User: A tryptophan sits among leucines and a phenylalanine at the site this minibinder is modelled to occupy on a bacterial PIN domain-containing protein. What makes a binder suit that surface?

The target sequence is MKNTLVDAGPLIALFDKDDIYHKQMLEFLKSYNCHLYTTWPVITETLYVLSFSTEVQLDFLSWLDRGGLRVLNFDQNILKRVIDLTKKYNDLAADFADASLVAVAEREDIKDIVSIDSDFNLYQTKKGTFLNNIFISS

The starting binder is SIYRAVFDAAFEKDPAMNRVIFEALSTLLDMRDNGASPDELQAVLDGYREKFREAREEDERERARQ

Predicted starting complex, target first:
């Protein structure tokens, strides 16, 4: 089973029935066999966007609580890496959640990400590689 | 909600369970959108309990071989 990162966009799409990617994201994930990982910045962004409904936020948090989505540890070394990525990519307006995902991907040697946003092919890892966005490329 | 009912039925922290969870959600949300009754939704959810159990058992066997 593959280790795969997930961005806020897919999480919002799964839990918000009015999201334009709602059906497509459900269809993708029912056929994809993976371990899903993320970071607390992504969780916070997701909850902010889902703030239109406490019930939807609770649906998402219930999934998280039961282990459907695992949160990778964010320590001082990840913060240092996020600072470097923010400096390197300041022209792209890299957000904190995106940088946190790149930093943990490097630490954990995770290569794949589920994201609606194509901007992940702009951020280089230390090894000179890019995260593979399996939702858009599939 | 349909989400929490599915999560309660699944019982497990398992990525293989996520695939079956999202299959169940896709089915049940579509049925609701097409006017299915609560009893019809519950019957389908009850049918997924066996799939959740099978997915958990398969994962346990895979982990035991590691």
């Amino acid at each position: 089973m593959k280790n795969t990162l997930v961005d806020a966009g897919p999480l919002i799409a799964l839990f918000d029935k009015d999201d334009i990617y709602h059906k497509q994201m459900l269809e993708f994930l029912k056929s994809y066999n993976c371990h899903l990982y993320t970071t607390w910045p992504v969780i916070t962004e997701t909850l902010y966007v889902l703030s239109f409904s406490t019930e939807v936020q609770l649906d998402f948090l219930s999934w998280l609580d039961r282990g459907g989505l695992r949160v990778l540890n964010f320590d001082q070394n990840i913060l240092k890496r996020v600072i470097d990525l923010t400096k390197k990519y300041n022209d792209l307006a890299a957000d904190f959640a995106d940088a946190s995902l790149v930093a943990v991907a490097e630490r954990e040697d995770i290569k794949d990400i589920v994201s609606i946003d194509s901007d992940f092919n702009l951020y280089q890892t230390k090894k000179g590689t890019f995260l593979n966005n399996i939702f858009i490329s599939s | 909600s349909i989400y929490r009912a599915v999560f309660d039925a699944a019982f497990e922290k398992d990525p293989a369970m996520n695939r079956v969870i999202f299959e169940a959600l896709s089915t049940l949300l579509d049925m609701r959108d097409n006017g299915a009754s609560p009893d019809e939704l519950q019957a389908v959810l009850d049918g997924y309990r066996e799939k959740f159990r099978e997915a958990r058992e398969e994962d346990e066997r895979e982990r035991a071989r590691q």

Advisor: Every structure and outcome here is computed, so the verdicts reflect predicted interface scores and not measured affinities. The tryptophan is target Trp63. Binder Phe7, in helix 1, and Phe22, in helix 2, both rest against it, while binder Asn18 hydrogen bonds to it. Charged target residues, including Asp59 and Arg66, border this hydrophobic patch. Each variant is made from the baseline, the best design so far, and compared with it.

User: What does Phe7Arg do in helix 1?

Advisor: It is inferior by the score. Binder Phe7 lies against target Phe15, Ser62 and Trp63, and with arginine there the binder cannot be placed reliably. A flexible, charged side chain is probably a poor substitute for a ring among aromatic neighbours.

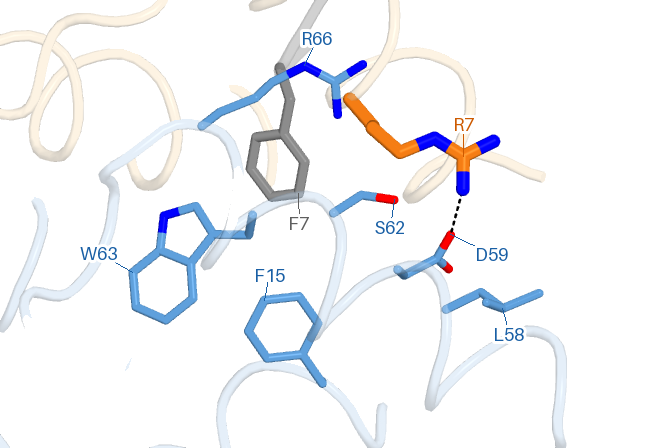
Binder Phe7Arg, with the old side chain in gray, the new one in orange, and target residues including Phe15, Ser62 and Trp63 in blue. The close-ups each come from a single predicted structure, whose polar contacts are dashed; the discussion ignores those that don't recur across predictions.

User: And Arg4Glu, in the same helix?

Advisor: The score is essentially unchanged, so Arg4 stays. The arginine forms salt bridges with target Glu55 and Asp59 and leans on Ser62, whereas glutamate only grazes Asp59. Binder Phe7 gains contact with target Arg66. Since even reversing the charge is tolerated, those salt bridges seem to contribute little.

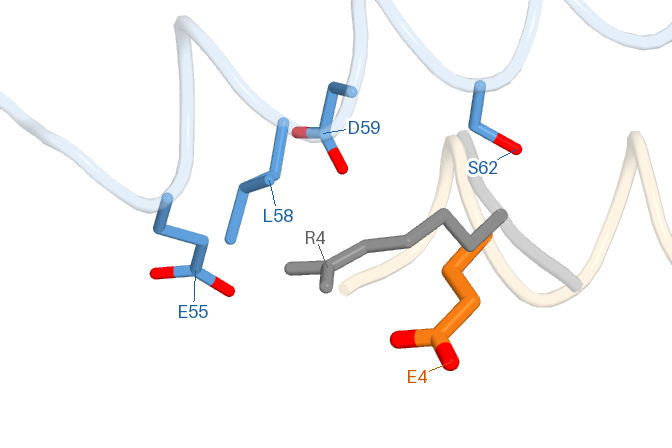
Binder Arg4Glu beside target Glu55, Asp59 and Ser62.

User: How does Tyr3Arg fare?

Advisor: This mutation is expected to hurt. Binder Tyr3, early in helix 1, hydrogen bonds to the backbone of target Leu14 and nestles against Leu14, Phe15 and Asp59. The variant has no dependable docking arrangement. Arginine can donate hydrogen bonds, but presumably cannot reproduce the fit of the ring.

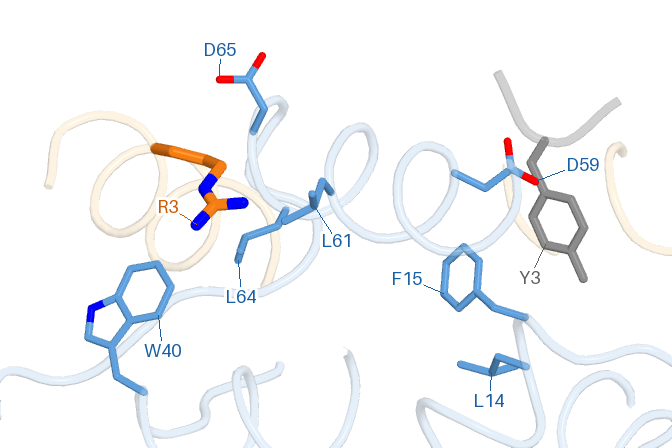
Binder Tyr3Arg laid onto the baseline pose, with target residues including Leu14, Phe15 and Asp59.

User: What about Phe22Thr in helix 2?

Advisor: By the score, it is inferior. Binder Phe22 reaches target Leu14, Leu26, Leu29, Lys30 and Trp63, a largely nonpolar cluster. With threonine the binder's position becomes uncertain, probably because a short, polar side chain leaves that space unfilled.

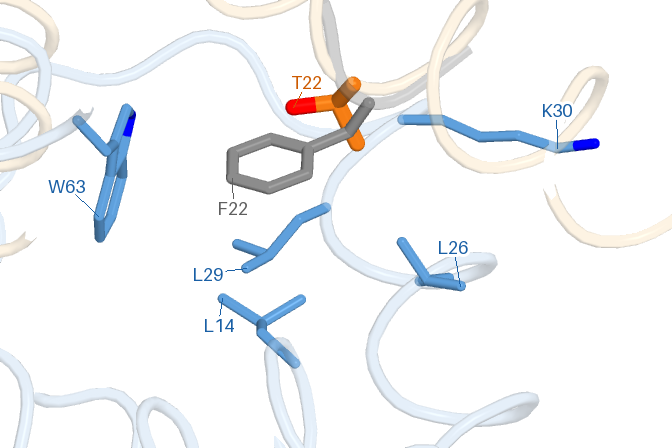
Binder Phe22Thr laid onto the baseline pose, with target Leu14, Leu26, Leu29, Lys30 and Trp63.

User: What happens with Tyr3Asp?

Advisor: That variant is far inferior by the score. No trustworthy complex emerges to show what replaces the tyrosine's contacts with target Leu14, Phe15 and Asp59. Aspartate removes the ring and would put a negative charge near target Asp59, which may explain why it costs more than arginine.

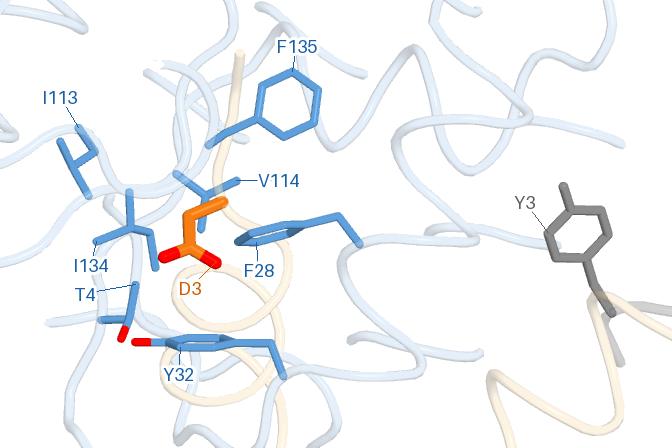
Binder Tyr3Asp laid onto the baseline pose, with target residues including Phe28, Tyr32 and Phe135.

User: Does Leu29Asn, in the binder's helix 2, change anything?

Advisor: It comes out about level with the baseline and is not kept. The leucine only brushes target His22 and Leu26, and asparagine retains a faint contact with His22. Binder Tyr3 also stops packing against target Leu14. Position 29 appears peripheral enough to accept a polar side chain.

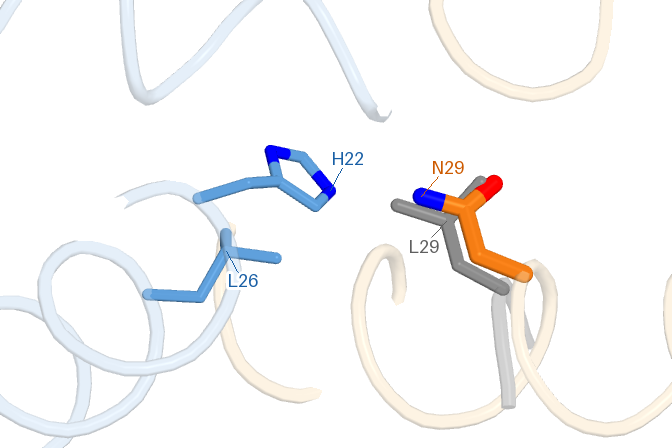
Binder Leu29Asn near target His22 and Leu26.

User: And Asn18Thr?

Advisor: It is expected to neither help nor hurt, so Asn18 remains. From helix 2, the asparagine contacts target Trp63 and Gly68, hydrogen bonding to the tryptophan and to the glycine's backbone. Threonine merely skims target Leu36, while binder Arg19 gains contact with target Tyr32. The hydrogen bonds may be dispensable, or the new contact may offset their loss.

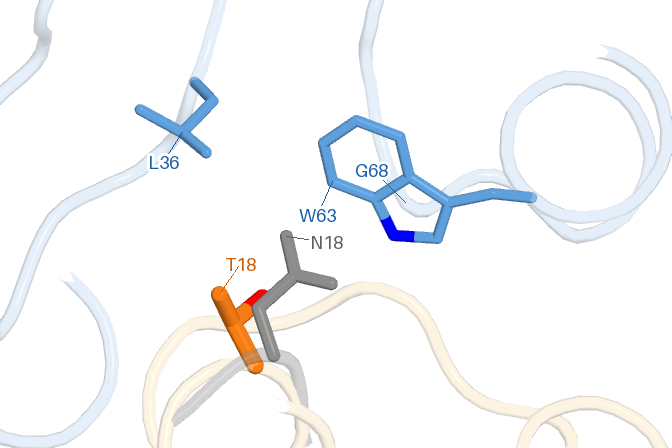
Binder Asn18Thr with target Leu36, Trp63 and Gly68.

User: What if Phe7Thr and Lys13Glu come together?

Advisor: The pair is inferior by the score. In the baseline, binder Phe7 meets target Phe15, Ser62 and Trp63, while Lys13, in the loop between the helices, hardly reaches target Arg66. The variant cannot be docked with confidence. Losing the ring is a plausible cause, given Phe7Arg, but the two effects cannot be separated.

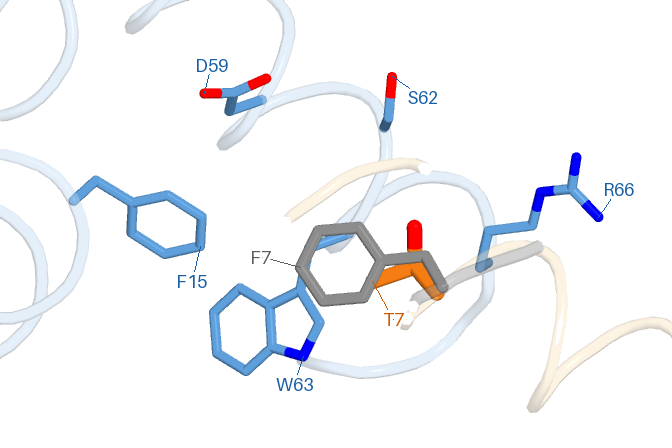
Binder Phe7Thr among target residues including Phe15, Ser62 and Trp63.

User: How about Lys13Ala with Glu23Asp?

Advisor: This variant is far superior by the score, and both mutations enter the baseline. Where lysine scarcely meets target Arg66, Ala13 rests against it and makes backbone-to-backbone hydrogen bonds with target Arg66 and Gly68. The backbone of binder Phe11 also gains a hydrogen bond to Arg66, although binder Asn18 no longer packs against Gly68. In helix 2, Asp23 settles against target Lys30, which glutamate only grazes. A small residue may let the loop approach more closely, but either mutation could contribute.

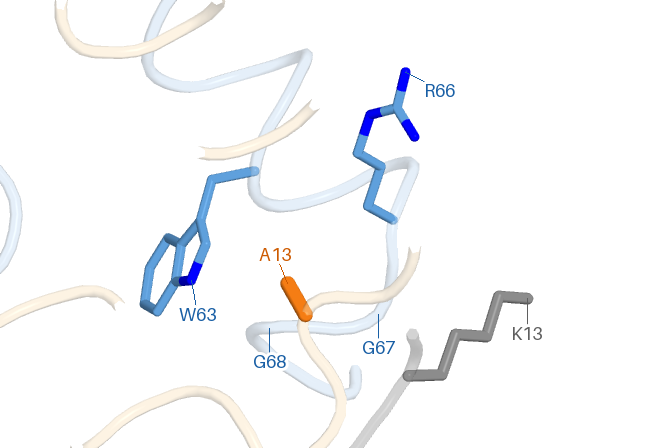
Binder Lys13Ala, with the old binder laid onto the new pose, beside target Trp63, Arg66, Gly67 and Gly68.

User: From that baseline, what does Ala13Thr do?

Advisor: It is expected to hurt. Threonine keeps no consistent contact with the target, so alanine's backbone bonds to target Arg66 and Gly68 disappear. Binder Phe11 trades its hydrogen bond to Arg66 for packing. Binder Pro15 leaves target Met1 and His35, while binder Met17 picks up Met1. Branching close to the backbone may disturb the loop's fit.

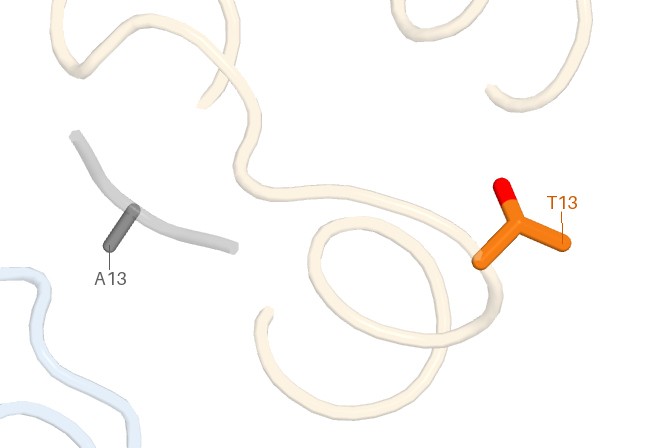
Binder Ala13Thr, with the old binder laid onto the new pose and no target residue near enough to draw.

User: And Ala13Gln?

Advisor: Glutamine is also inferior by the score. It lies against target Arg66 and Gly67, and binder Asn18 regains its packing with target Gly68, but the backbone hydrogen bonds from binder positions 11 and 13 are lost. Lysine, threonine and glutamine all lack the pairing seen with alanine, which suggests that a small side chain permits it.

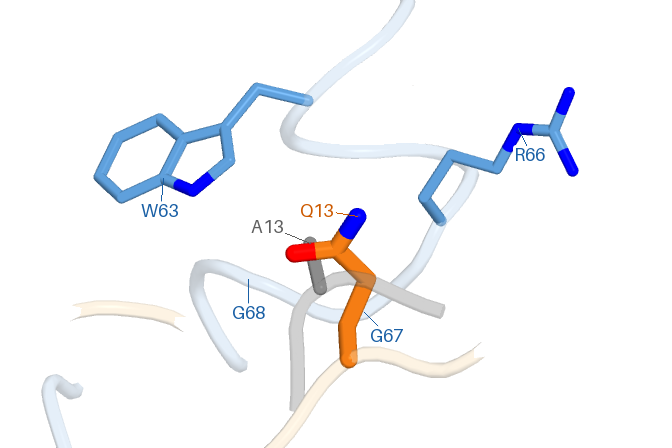
Binder Ala13Gln beside target Trp63, Arg66, Gly67 and Gly68.

User: What comes of Tyr3Arg combined with Phe11Tyr?

Advisor: Together they are expected to hurt a great deal. Binder Arg3 forms a salt bridge with target Asp59 and a hydrogen bond to the backbone of Phe15, and packs against both, but gives up tyrosine's contacts with Leu14. In the loop, Tyr11 preserves the backbone bond to target Arg66. Other contacts shift, with binder Phe22 losing target Lys30, for example. Tyr3Arg is the likelier cause, since it is unfavorable alone on the starting design, though Phe11Tyr may add to the loss.

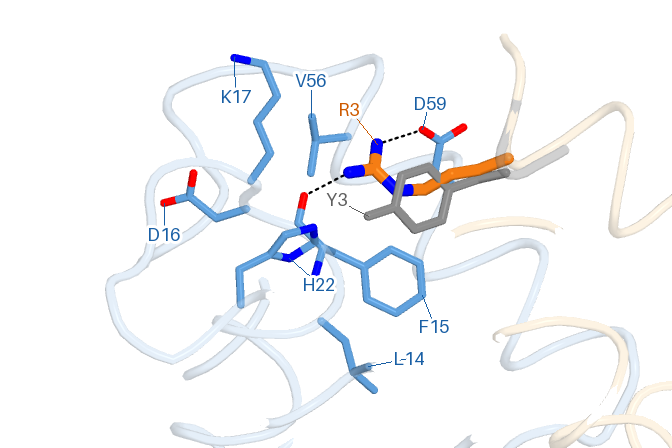
Binder Tyr3Arg with target residues including Leu14, Phe15 and Asp59.

User: What about Leu25Glu in helix 2?

Advisor: It is far inferior by the score. Binder Leu25 has only a glancing contact with target Leu26, yet the variant has no reliable placement. The contacts do not explain so large a loss. Perhaps the leucine helps hold the binder's helices together.

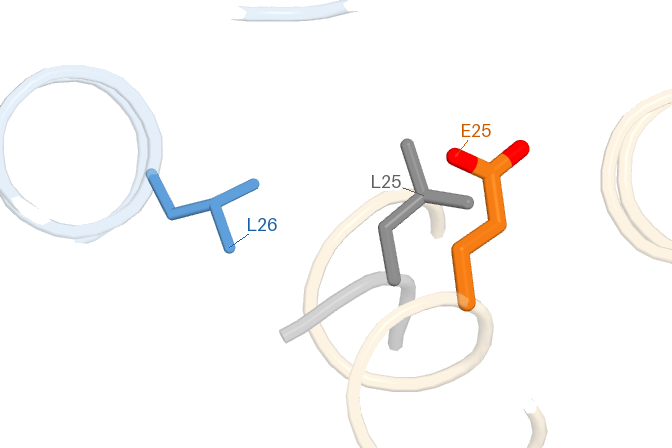
Binder Leu25Glu near target Leu26.

User: How do Asp8Glu and Phe11Trp do as a pair?

Advisor: They leave the score about where it is, and neither is carried forward. Binder Asp8, in helix 1, forms a salt bridge with target Arg66, which dwindles to a light touch with glutamate. Trp11 keeps the loop's backbone bond to Arg66, as is reasonable for an interaction that uses none of its side-chain atoms.

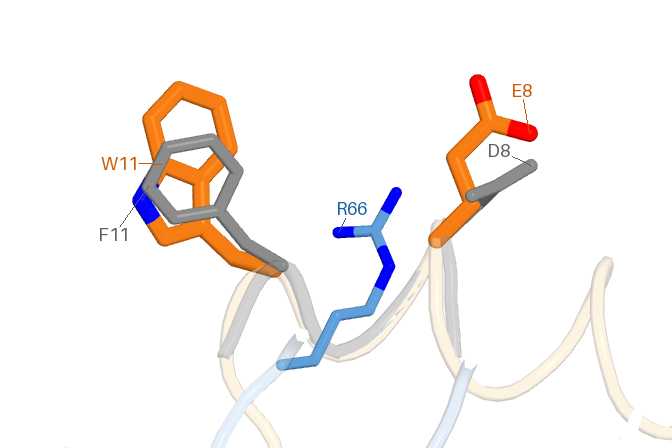
Binder Asp8Glu and Phe11Trp beside target Arg66.

User: And Leu25Asp?

Advisor: This is expected to hurt severely. As with glutamate, replacing a leucine that hardly meets target Leu26 leaves the whole complex uncertain. Both results suggest that binder position 25 tolerates a negative charge poorly, possibly for reasons of folding.

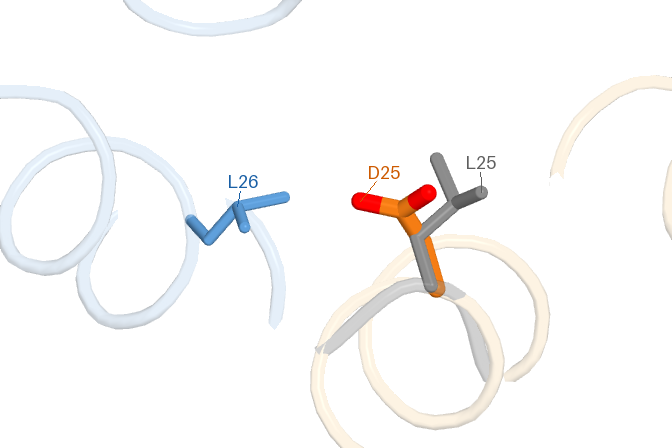
Binder Leu25Asp laid onto the baseline pose, near target Leu26.

User: What does Asp8Pro with Phe11Val give?

Advisor: A variant that is inferior by the score. Binder position 8 loses its salt bridge to target Arg66, and position 11 loses its backbone bond to that residue. Binder Ala13 shifts from Arg66 toward target Gly67 and Leu69, and binder Asn18 stops packing against target Trp63, though binder Phe7 gains a backbone bond to Arg66. Proline may distort the helix, or valine may reshape the loop; neither is isolated.

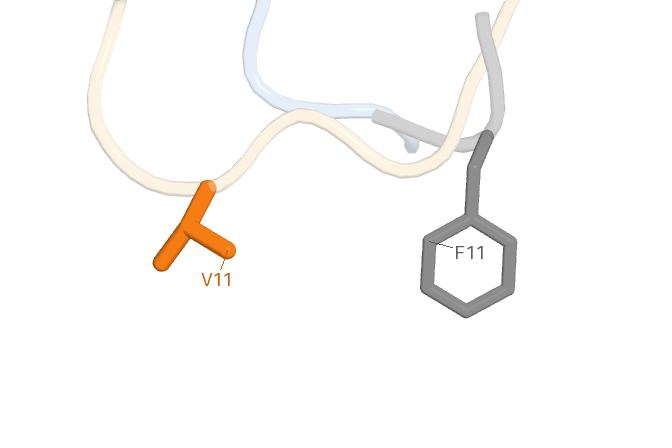
Binder Phe11Val, with the old binder laid onto the new pose and no target residue within drawing distance.

User: What about Phe11Ile alone?

Advisor: It roughly ties with the baseline, which stays as it is. Isoleucine retains the backbone bond to target Arg66, and binder Phe7 adds one of its own. Position 11 apparently needs no aromatic ring and can accept a branched side chain.

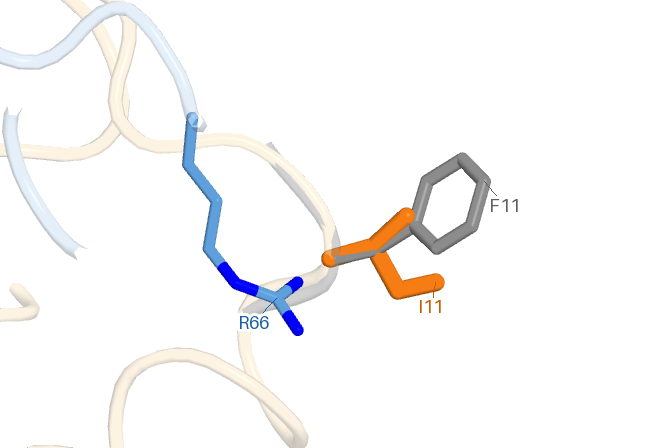
Binder Phe11Ile next to target Arg66.

User: How does Asp14Gly fare in the loop?

Advisor: It is expected to help, and it joins the baseline. The aspartate only skims target Arg66 and Gly67, and glycine has no lasting contact at all. The changes lie nearby: binder Phe7 gains a backbone bond to target Arg66, Ala13 moves its packing from Arg66 to Gly67, and Pro15 meets target Cys34. Glycine allows backbone angles that other residues resist, which may let its neighbours sit better.

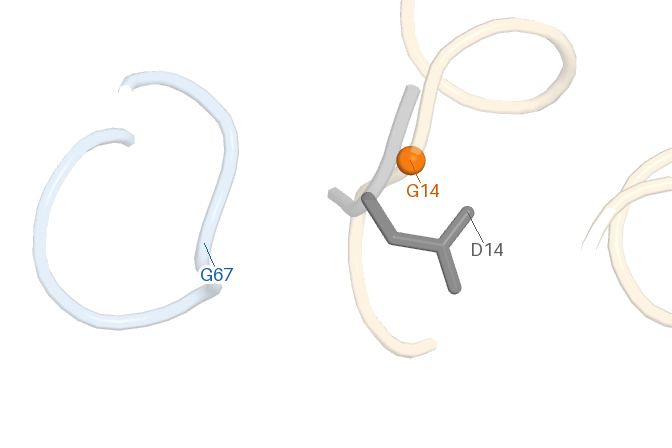
Binder Asp14Gly near target Gly67.

User: And Phe11Gly?

Advisor: That variant is superior by the score and becomes the baseline. With Gly14 present, binder Phe11 makes only slight contact with target Arg66. Gly11 restores the backbone hydrogen bond, and binder Ala13 again rests against Arg66. Since large residues can also make this bond, the benefit may come from extra freedom in this particular loop.

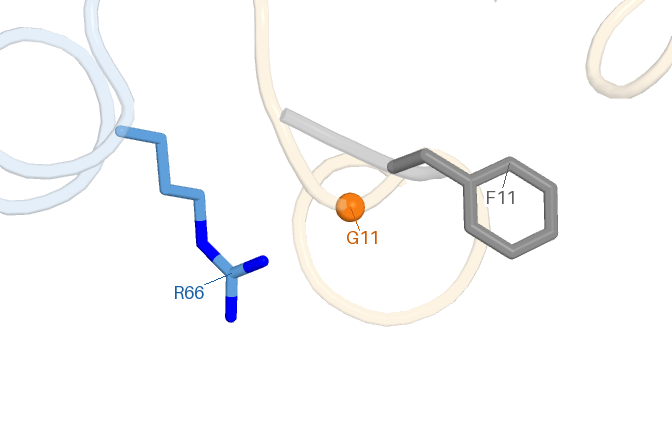
Binder Phe11Gly beside target Arg66.

User: Which design is best overall?

Advisor: The one carrying Phe11Gly, Lys13Ala, Asp14Gly and Glu23Asp. It is far superior to the start by the score, and its interface is predicted with confidence.

Its sequence is SIYRAVFDAAGEAGPAMNRVIFDALSTLLDMRDNGASPDELQAVLDGYREKFREAREEDERERARQ

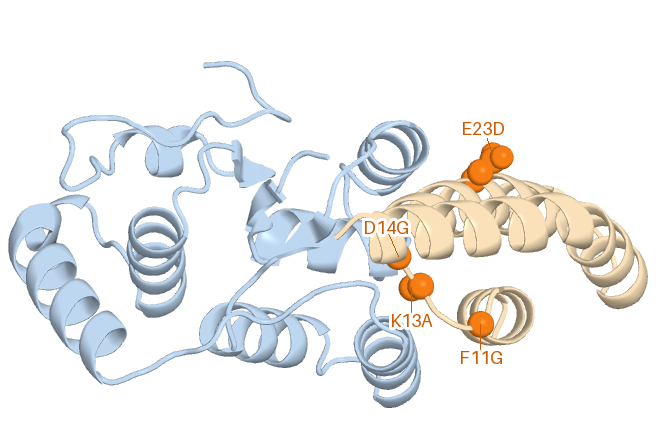
The whole final complex, with the target in pale blue, the binder in pale orange and the side chains that differ from the start as orange spheres.

User: So what does this target want from a binder?

Advisor: The predictions favor aromatic residues on the hydrophobic patch: binder Tyr3 against target Leu14 and Phe15, binder Phe7 against target Phe15 and Trp63, and binder Phe22 among Trp63 and the nearby target leucines. They also favor a loop of small residues, Gly11, Ala13 and Gly14, whose backbone can hydrogen bond to target Arg66. Binder Asp23 forms a modelled salt bridge with target Lys30, though its separate contribution is unknown. Binder positions 4, 18 and 29 tolerate the substitutions tried.

The predictions argue against replacing those aromatics with charged or small polar residues, enlarging Ala13, combining Pro8 with Val11, or putting an acidic side chain in place of binder Leu25.